Notebook on a three-helix minibinder against a DUF3237 domain protein

The target is a DUF3237 domain-containing protein from Actinomycetes, and the sequence used here may be only one domain of it. The binder is a minibinder of 71 residues. All structures and outcomes below are computed, not measured, and experiments could well disagree with them.

Target sequence: MKLEERFTIQIKVGEVADVGVGPAGLRRFVQAASGTIKGAGLDAALLSGGGDWLVAGPDGHARADIRYTAVTADGAHLYIQGSGLIELNEATQAAIGAGQPSDFGDHYLRIVFSIETGDSRYAWLNTTVFVSEGRFREGGAIEYVVSSVN
Starting binder sequence: NDSEEVERFAEEMRRKIRRLLREGEFNKVGYYLFIIVGEMRKHPKDSPLFKRAQEVKLELLAEYKEYKRRQ

Structure prediction before any mutation:
């Protein structure tokens, strides 16, 4: 099998809520205040209500629990779910705490995405496994470069 | 009071992180840095308590970088 780069997801972080230590671990909600999906024929914007309900682990990794809804410029609705690992190191903590950018090589940040739609123009999304690597951009933004597993 | 709570928190984080650094457990240090960021966010960004928590984070981050450089 081989990876083919398809599109980029860009997220502007909004509210952050520290749920704290509960039965499932140390949880934090990171709101996706807005965002875009561009590439491979996609041109979409995120609807409100999405985010990442991540759980930080004492092994120095957080487990992402991502949900987004998006609408393409031509009116298709997309449901997006992501899970994966976020290394908790000096680069990610500088990015989160101080808004400093990072690059892909600064940390292990890997999210597996699934995408669903009832729109036949984008039906190929329903039958594709997506993997991604992420980095932080200026001003509290997150960028995922997303590849299809072919 | 809030200032005393932040100082007790800071002392606890210093103790935990410095021990992990001496033991070479660098991956586990990130978890406690994550906790410090959460403590910062409890306070308004321009408040003395936010700034104090941020200073603790920067202090411990500098120690982390120094330990890793010496490896």
């Amino acid at each position: 099998m081989k990876l083919e780069e398809r599109f980029t997801i860009q997220i502007k972080v909004g509210e952050v809520a520290d749920v704290g230590v509960g039965p499932a671990g140390l949880r934090r909600f990171v709101q996706a205040a807005s965002g875009t999906i561009k590439g491979a024929g996609l041109d979409a914007a995120l609807l409100s209500g999405g985010g990442d309900w991540l759980v930080a682990g004492p092994d120095g990794h957080a487990r992402a629990d991502i949900r987004y809804t998006a609408v393409t410029a031509d009116g298709a609705h997309l449901y997006i779910q992501g899970s994966g690992l976020i290394e908790l190191n000096e680069a990610t903590q500088a990015a989160i705490g101080a808004g400093q950018p990072s690059d892909f090589g600064d940390h292990y940040l890997r999210i597996v995405f699934s995408i669903e739609t009832g729109d036949s123009r984008y039906a190929w999304l329903n039958t594709t496994v997506f993997v991604s690597e992420g980095r932080f951009r200026e001003g509290g933004a997150i960028e995922y470069v997303v590849s299809s597993v072919n | 009071n809030d200032s005393e709570e932040v100082e007790r928190f800071a002392e606890e984080m210093r103790r935990k992180i410095r021990r992990l650094l001496r033991e070479g457990e660098f991956n586990k240090v990130g978890y406690y840095l994550f906790i410090i960021v959460g403590e910062m966010r409890k306070h308004p960004k321009d408040s003395p308590l936010f700034k104090r928590a941020q200073e603790v984070k920067l202090e411990l981050l500098a120690e982390y970088k120094e330990y890793k450089r010496r490896q």

The site on the target combines several surfaces. Strands supply Val16, Ala17, Asp18, Leu26, Arg28, Leu54, Ala56, Gly57 and Gly60. Helical segments supply Glu90, Gln93, Ala94, Ile96, Gly97 and Ala98, and loops add Pro58, Asp59, Leu88, Asn89 and Gln100. Much of this is greasy, but Asp18, Asp59 and Glu90 carry negative charge and Arg28 carries positive charge. The binder meets the site mainly with its second and third helices. In each round, mutations are made on the best design so far, and the result is compared with that design.

Round 1 carries Val37 to Pro and Met40 to Lys, both in the binder's helix 2. Scored against the best design so far, the variant is predicted to bind worse, so neither mutation is kept. Val37 sits close to the target's Arg28, Gln93, Ile96 and Gly97, and Met40 lies near Gly97, both only lightly. The variant has no reliable modelled pose, so its new contacts can't be read. Proline tends to disrupt a helix, which may be part of the problem.

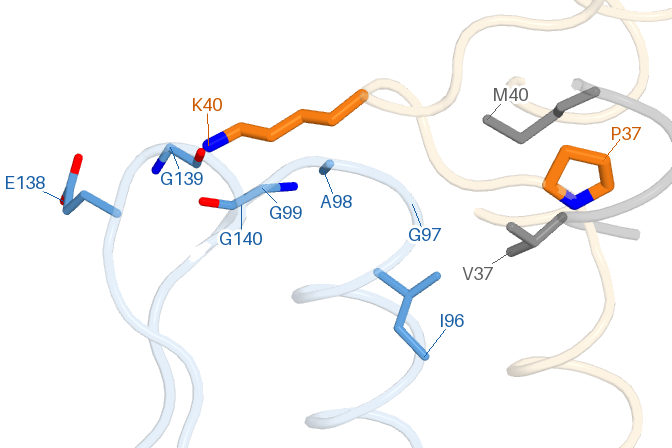
Val37 to Pro and Met40 to Lys, laid onto the earlier design's pose, with the old side chains gray, the new ones orange and target residues including Ile96, Gly97 and Glu138 blue. Dashes in these pictures mark polar contacts in a single prediction; the description keeps to bonds found in a majority of the models.

Round 2 carries Leu33 to Val and Phe34 to Trp in helix 2, with Lys68 to Gly in helix 3. With these, the binder is predicted to bind far worse than the best design so far, and they are dropped. Before the change, Leu33 rests on the target's Gln93, while Phe34 fills a pocket of Leu26, Arg28, Leu54, Ala56 and Leu88. Lys68 comes near Glu90. The new placement is unresolved. Tryptophan is larger than phenylalanine and may not fit that pocket, but the three changes can't be separated.

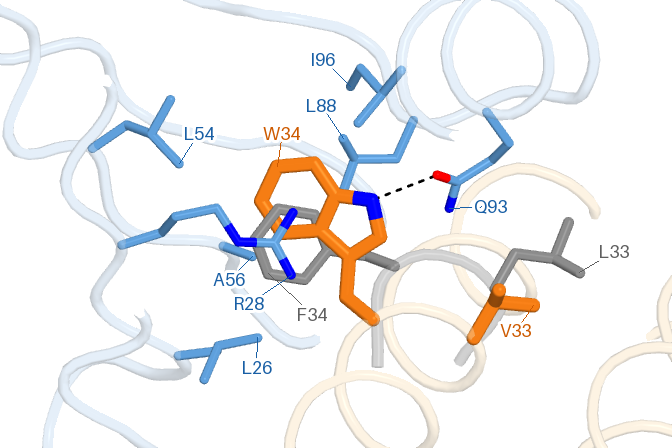
Phe34 to Trp and Leu33 to Val, with the target's Leu26, Arg28, Leu54, Ala56, Leu88, Gln93 and Ile96.

Round 3 carries Tyr31 to Phe, Met40 to Gly and Tyr64 to Phe. Relative to the best design so far, the set is predicted to disfavor complex formation, and it is set aside. Tyr31, in helix 2, lies against the target's Leu26, Ala56, Gly57 and Pro58, while Tyr64, in helix 3, lies against Glu90. Both replacements keep the ring and lose only the hydroxyl. Glycine at 40 removes a whole side chain and may loosen the helix, though without a dependable pose the blame can't be assigned.

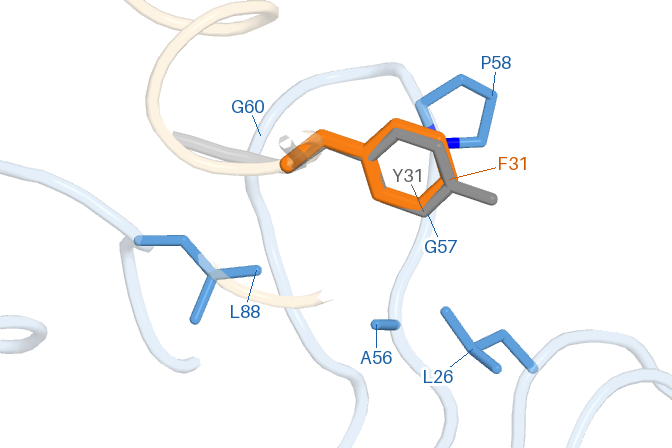
Tyr31 to Phe, with the target's Leu26, Ala56, Gly57, Pro58, Gly60 and Leu88.

Round 4 carries Ile35 to Val, Arg41 to Gln and Lys68 to Asp. With all three introduced, the complex is predicted to be far weaker, and the best design so far stands. Ile35 covers the target's Leu26. Arg41 lies along Val16, and its side chain hydrogen-bonds to the backbone of Ile96. The variant's own contacts are not resolved. One likely cost is Asp68, which would bring a negative charge towards the target's negative Glu90, where a lysine had been.

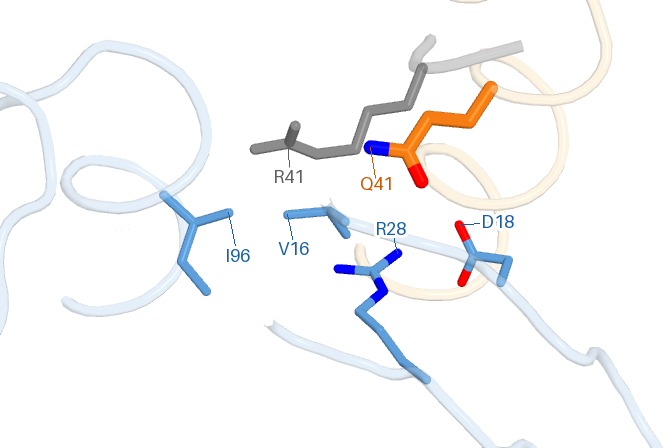
Arg41 to Gln, with the target's Val16, Asp18, Arg28 and Ile96.

Round 5 carries Arg41 to Tyr in helix 2 and Lys65 to Glu in helix 3. What the model predicts is much looser binding, so both are rejected. Arg41 starts with its contact to the target's Val16 and its hydrogen bond to the Ile96 backbone, and Lys65 lies against Glu90. No trustworthy pose shows what replaces them. Glu65 would probably repel Glu90, since both are negative, but the part played by Tyr41 stays open.

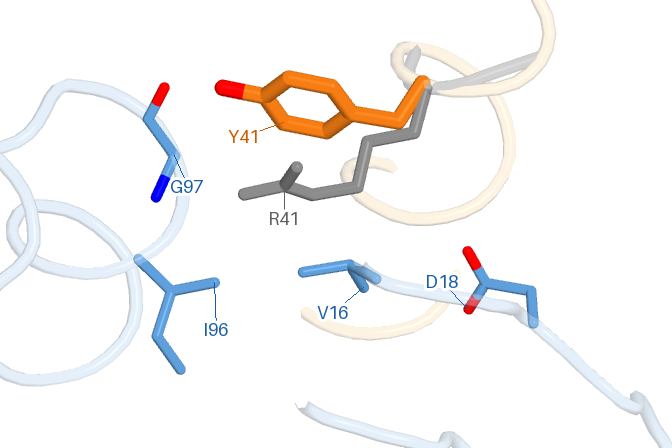
Arg41 to Tyr, laid onto the earlier design's pose, with the target's Val16, Asp18, Ile96 and Gly97.

Round 6 carries one mutation, Arg41 to Ile. Scored against the best design so far, its binding is predicted to be better, and Ile41 is carried forward. The arginine's hydrogen bond to the Ile96 backbone is gone, but the isoleucine now lies against the target's Val16, Ala17 and Asp18. Elsewhere, the binder's Asn27 reaches Asp59, Lys57 hydrogen-bonds to the backbone of Gln93, and Leu61 touches Gln93. A compact, greasy side chain probably suits Val16 and Ala17 better than a long charged one.

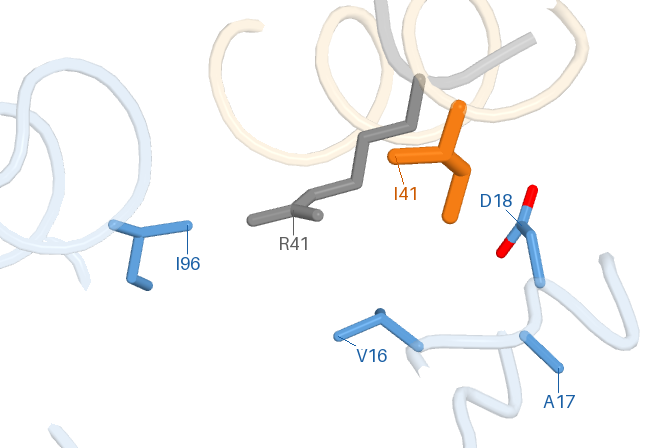
Arg41 to Ile, with the target's Val16, Ala17, Asp18 and Ile96.

Round 7 carries Tyr31 to Ala and Tyr64 to Phe. This binder is predicted to bind far worse than the best design so far, and neither mutation is kept. Tyr31 covers the target's Leu26, Ala56, Gly57 and Pro58, and Tyr64 now touches Asn89 as well as Glu90. The variant's pose is uncertain. Alanine is far too small to cover what a tyrosine covers, so a gap at 31 is a reasonable suspicion, though not an isolated one.

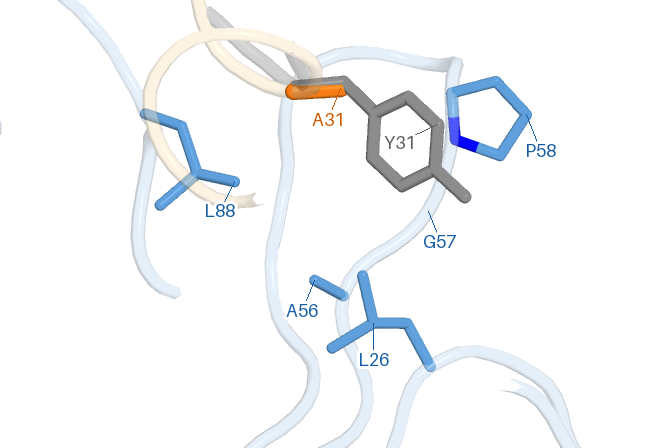
Tyr31 to Ala, laid onto the earlier design's pose, with the target's Leu26, Ala56, Gly57, Pro58 and Leu88.

Round 8 carries Lys28 to Ile, Phe34 to Trp and Gln54 to Leu. Relative to the best design so far, the trio is predicted to disfavor complex formation strongly, and it is discarded. Lys28 only grazes the target's Pro58. Phe34 fills its greasy pocket, now touching Ile96 too, and the Gln54 side chain in helix 3 hydrogen-bonds to the backbone of Gly97. Leucine can't make that hydrogen bond, and tryptophan may again be too bulky, but the pose is too unsure to tell which matters.

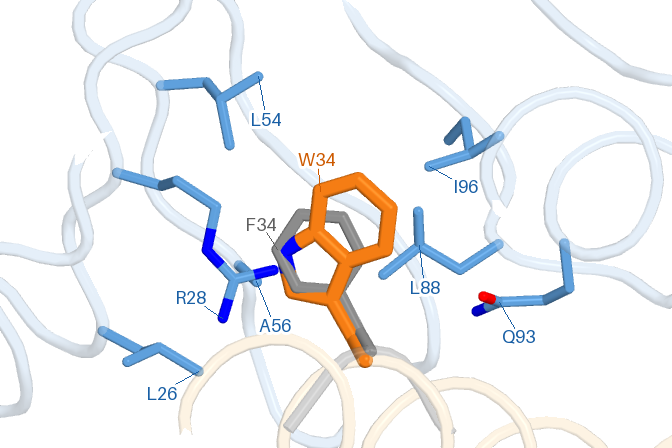
Phe34 to Trp, with the target's Leu26, Arg28, Leu54, Ala56, Leu88, Gln93 and Ile96.

Round 9 carries Asp2 to Glu alone, in helix 1. With it introduced, the complex is predicted to be about the same, and the best design so far stays unchanged. Neither the aspartate nor the glutamate holds a steady contact with the target. The mutation also keeps the negative charge and adds only a little length, so a flat result is unsurprising.

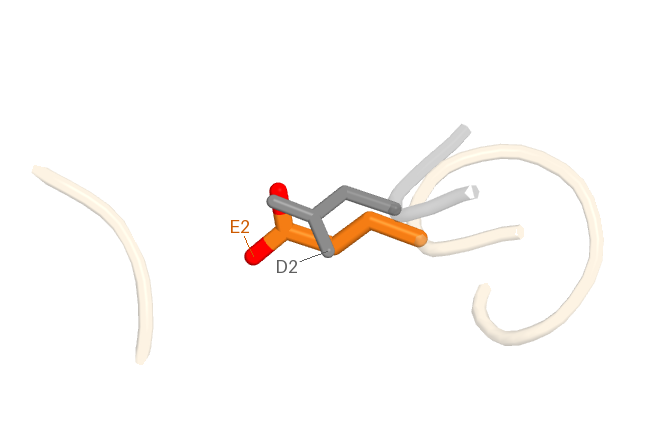
Asp2 to Glu, where no target residue is close enough to be drawn.

Round 10 carries Lys68 to Asn alone, near the end of helix 3. The prediction is looser binding, and Lys68 stays. This is instructive, because the lysine only grazes the target's Glu90, while the asparagine lies against it and hydrogen-bonds to it. The binder's Ile41 does lose its touch on Ala17. A likely reason is charge: lysine is positive and can attract Glu90 without close contact, whereas asparagine is neutral.

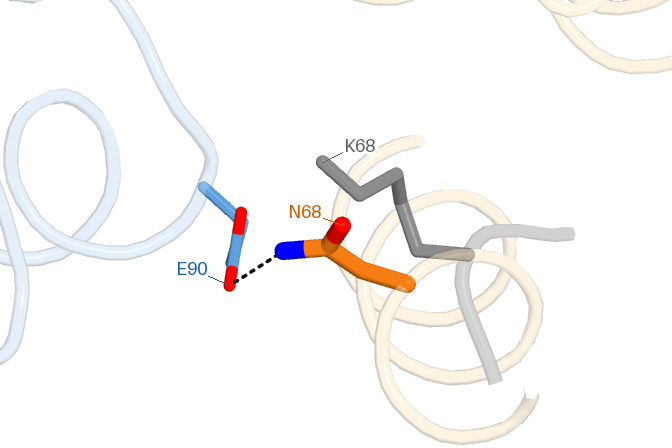
Lys68 to Asn, with the target's Glu90.

Round 11 carries Glu5 to Arg in helix 1 and Ile35 to Val in helix 2. Scored against the best design so far, the pair is predicted to bind better, and both mutations are carried forward. Residue 5 has no steady target contact before or after, and residue 35 stays lightly placed near the target's Leu26 and Arg28. The gains appear elsewhere: Phe34 touches Gln93 and hydrogen-bonds to it through its own backbone, and the Lys57 side chain also bonds to the backbone of Ile96. The contacts don't show which mutation brings this about.

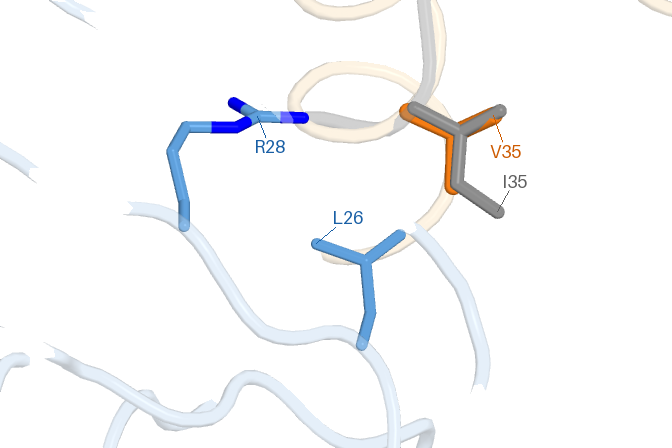
Ile35 to Val, with the target's Leu26 and Arg28.

Round 12 carries Phe34 to Leu, Leu58 to Lys and Tyr64 to Arg. The binder is predicted to bind far worse than the best design so far, and all three are dropped. Phe34 sits among the target's Arg28, Leu54, Ala56, Leu88, Gln93 and Ile96, Leu58 is near Ala98, and Tyr64 lies against Asn89 and Glu90. The new contacts are unknown. Leucine lacks the ring and may underfill the pocket, while Lys58 puts a charge beside a greasy alanine.

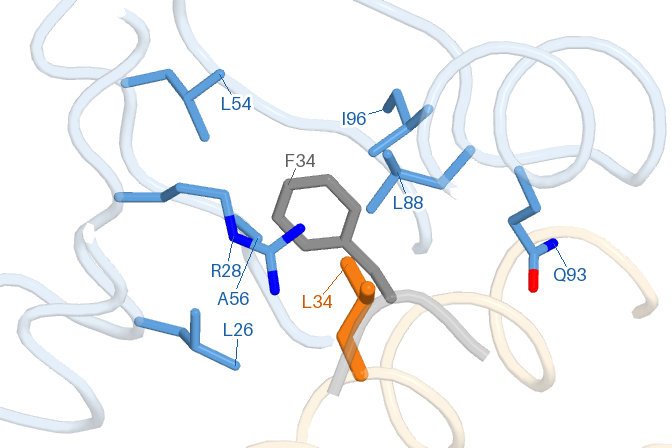
Phe34 to Leu, with the target's Leu26, Arg28, Leu54, Ala56, Leu88, Gln93 and Ile96.

Round 13 carries Leu33 to Val, Leu61 to Phe and Tyr64 to Phe. Together they are predicted to disfavor complex formation strongly, so the best design so far is kept. Leu33 rests on the target's Gln93, Leu61 on Glu90, Gln93 and Ala94, and Tyr64 on Asn89 and Glu90. Again no pose can be trusted. Phenylalanine at 61 may be too large for its place, but valine at 33, being shorter, is an equally open suspect.

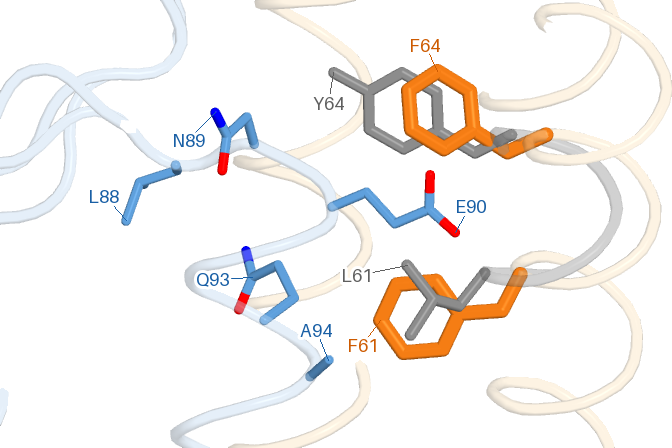
Leu61 to Phe and Tyr64 to Phe, with the target's Leu88, Asn89, Glu90, Gln93 and Ala94.

Round 14 carries Leu33 to Phe, Gly38 to Leu and Lys65 to Arg. With these in place, the complex is predicted to be far weaker, and none is retained. Leu33 lies on the target's Gln93, Gly38 passes close to Asp18 and Arg28, and Lys65 lies on Glu90. Arginine keeps the positive charge at 65, so the trouble more likely comes from added bulk at 33 or 38, though the unresolved pose can't confirm it.

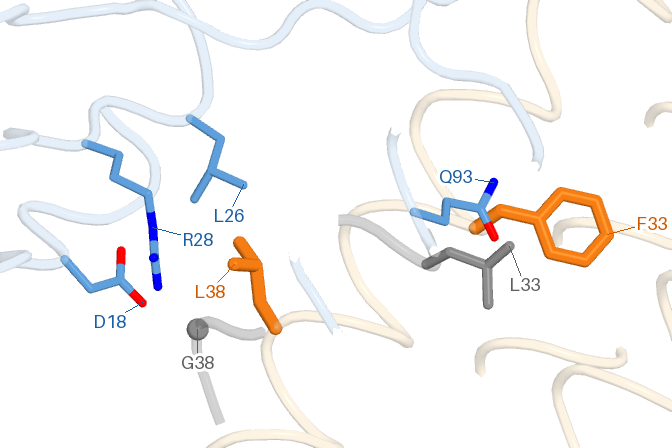
Gly38 to Leu and Leu33 to Phe, with the target's Asp18, Leu26, Arg28 and Gln93.

Round 15 carries Lys28 to Leu, Lys57 to Phe and Tyr64 to Phe. What the model predicts is tighter binding, and all three are carried forward. Leu28 now lies firmly on the target's Pro58, which the lysine only grazed. Phe57 gives up the lysine's hydrogen bonds to the backbones of Gln93 and Ile96 but covers Gln93 and Gly97. Phe64 keeps the contacts with Asn89 and Glu90, and Gln54 loses its bond to Gly97. Greasy contact seems to outweigh the lost hydrogen bonds, for the set as a whole.

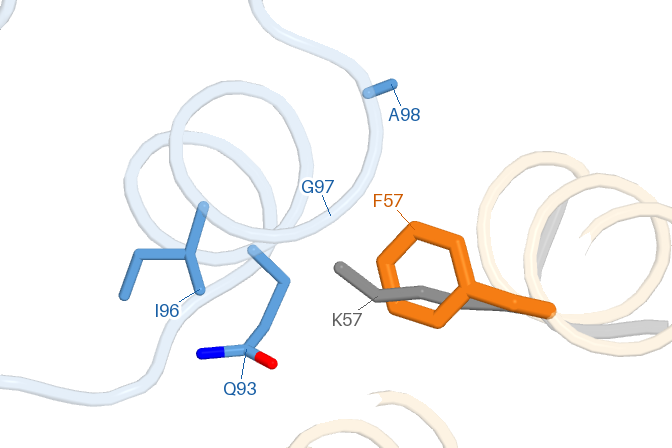
Lys57 to Phe, with the target's Gln93, Ile96, Gly97 and Ala98.

Round 16 carries Gly30 to Leu, Val37 to Tyr and Phe57 to Ser. Scored against the best design so far, the variant is predicted to bind far worse, and it goes no further. Leu30 gains the target's Leu88 and Asn89, and Tyr37 gains Val16 and Ile96. Ser57, however, loses Gln93 and Gly97 altogether, Phe34 loses Leu26 and Gln93, and Ile41 loses Asp18. The added bulk may push established contacts out of place, so new contacts alone don't ensure a better prediction.

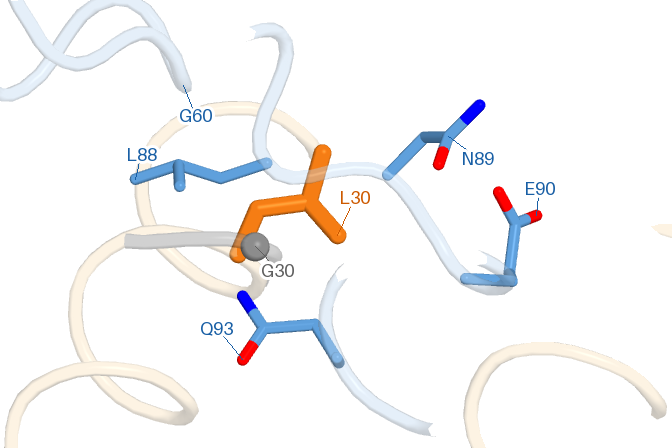
Gly30 to Leu, with the target's Gly60, Leu88, Asn89, Glu90 and Gln93.

Round 17 carries Asn27 to Ala, Phe34 to Leu and Phe64 to Leu. The binder is predicted to bind worse than the best design so far, which remains in place. Ala27 loses the hydrogen bond to the backbone of the target's Asp59. Leu34 touches only Leu88 and Ile96, where the phenylalanine also reached Leu26, Arg28, Leu54, Ala56 and Gln93. Leu64 keeps Glu90 but not Asn89. Smaller side chains probably cover less here, and the new contacts of Met40 and Gln54 with Gly97 don't make up for it.

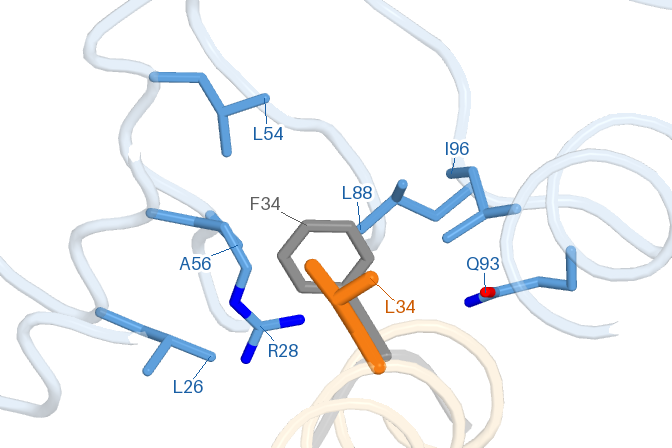
Phe34 to Leu, with the target's Leu26, Arg28, Leu54, Ala56, Leu88, Gln93 and Ile96.

Round 18 carries Val35 to Ile, Val37 to Ile and Tyr67 to Val. Relative to the best design so far, the set is predicted to favor complex formation, and all three are carried forward. Ile35, a return to the starting residue, lies firmly on the target's Leu26. Ile37 settles on Ile96 and Gly97, which valine only grazed. Residue 67 has no steady contact in either form. The slightly larger greasy side chains probably fill space better, though the share of each mutation is unknown.

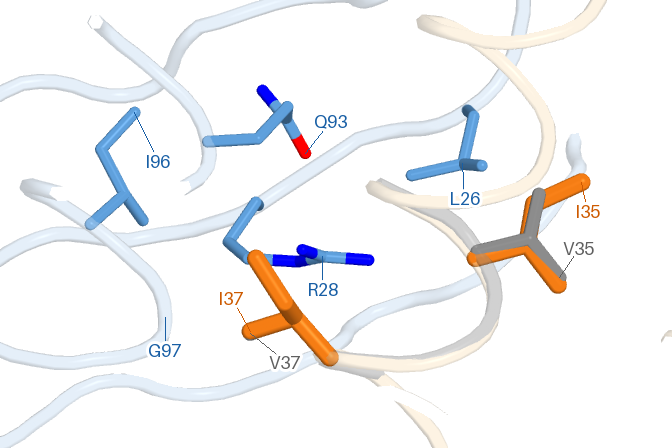
Val37 to Ile and Val35 to Ile, with the target's Leu26, Arg28, Gln93, Ile96 and Gly97.

Round 19 carries Tyr31 to Asp, Phe34 to Leu and Leu61 to Glu. With them introduced, the complex is predicted to be far weaker, and none is kept. Tyr31 covers the target's Leu26, Ala56, Gly57 and Pro58, Phe34 fills its pocket, and Leu61 lies on Glu90 and Ala94. The new pose is unreliable. Asp31 would set a charge against a greasy surface, and Glu61 would face the like charge of Glu90, so either could plausibly do harm.

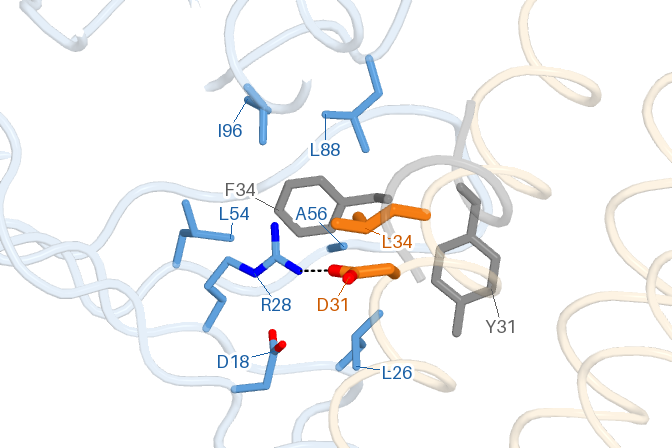
Phe34 to Leu and Tyr31 to Asp, with the target's Asp18, Leu26, Arg28, Leu54, Ala56, Leu88 and Ile96.

The overall best is therefore the design from round 18, predicted to bind far better than the starting one. It differs from the start by Glu5 to Arg, Lys28 to Leu, Val37 to Ile, Arg41 to Ile, Lys57 to Phe, Tyr64 to Phe and Tyr67 to Val.

Final binder sequence: NDSERVERFAEEMRRKIRRLLREGEFNLVGYYLFIIIGEMIKHPKDSPLFKRAQEVFLELLAEFKEVKRRQ

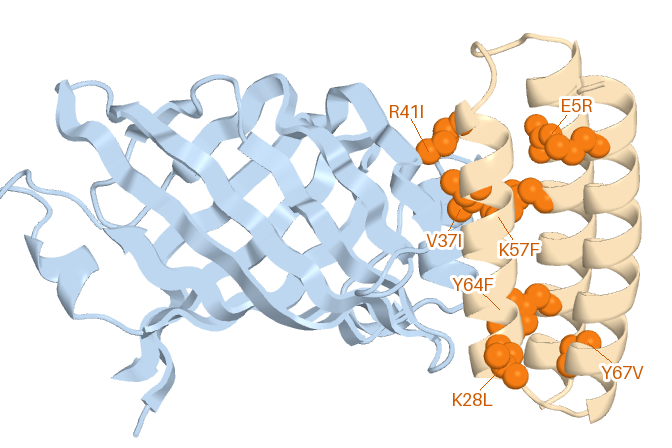
The whole final complex, with the target pale blue, the binder pale orange and the side chains that differ from the start shown as orange spheres.

The predictions favor a binder whose helix 2 lays a greasy, well-fitted face on this target. Phe34 is its center, in the pocket formed by the target's Leu26, Arg28, Leu54, Ala56, Leu88, Gln93 and Ile96. Every variant with tryptophan or leucine there is predicted to do worse, though always alongside other mutations. Tyr31 and Leu33 also look best left alone, with the same caution. Isoleucine at 41 has the clearest support, having been tried alone, and suits Val16 and Ala17. Isoleucine at 37 and leucine at 28 belong to favorable sets, as does phenylalanine at 57, where serine loses its contacts. Asn27 adds a polar anchor at Asp59.

On helix 3, the target's Glu90 favors positive charge nearby. Lys68 is supported by a mutation tested alone, and the final model gives it a salt bridge with Glu90. Lys65 also lies there and hydrogen-bonds to Gln100. Leu61 and an aromatic residue at 64 complete this side, although Phe64 appears in both favorable and unfavorable sets. The predictions advise against negative charge near Glu90, a small or charged residue at 31, and extra bulk at Gly30 or Gly38, with the doubt that those mutations were never tested alone.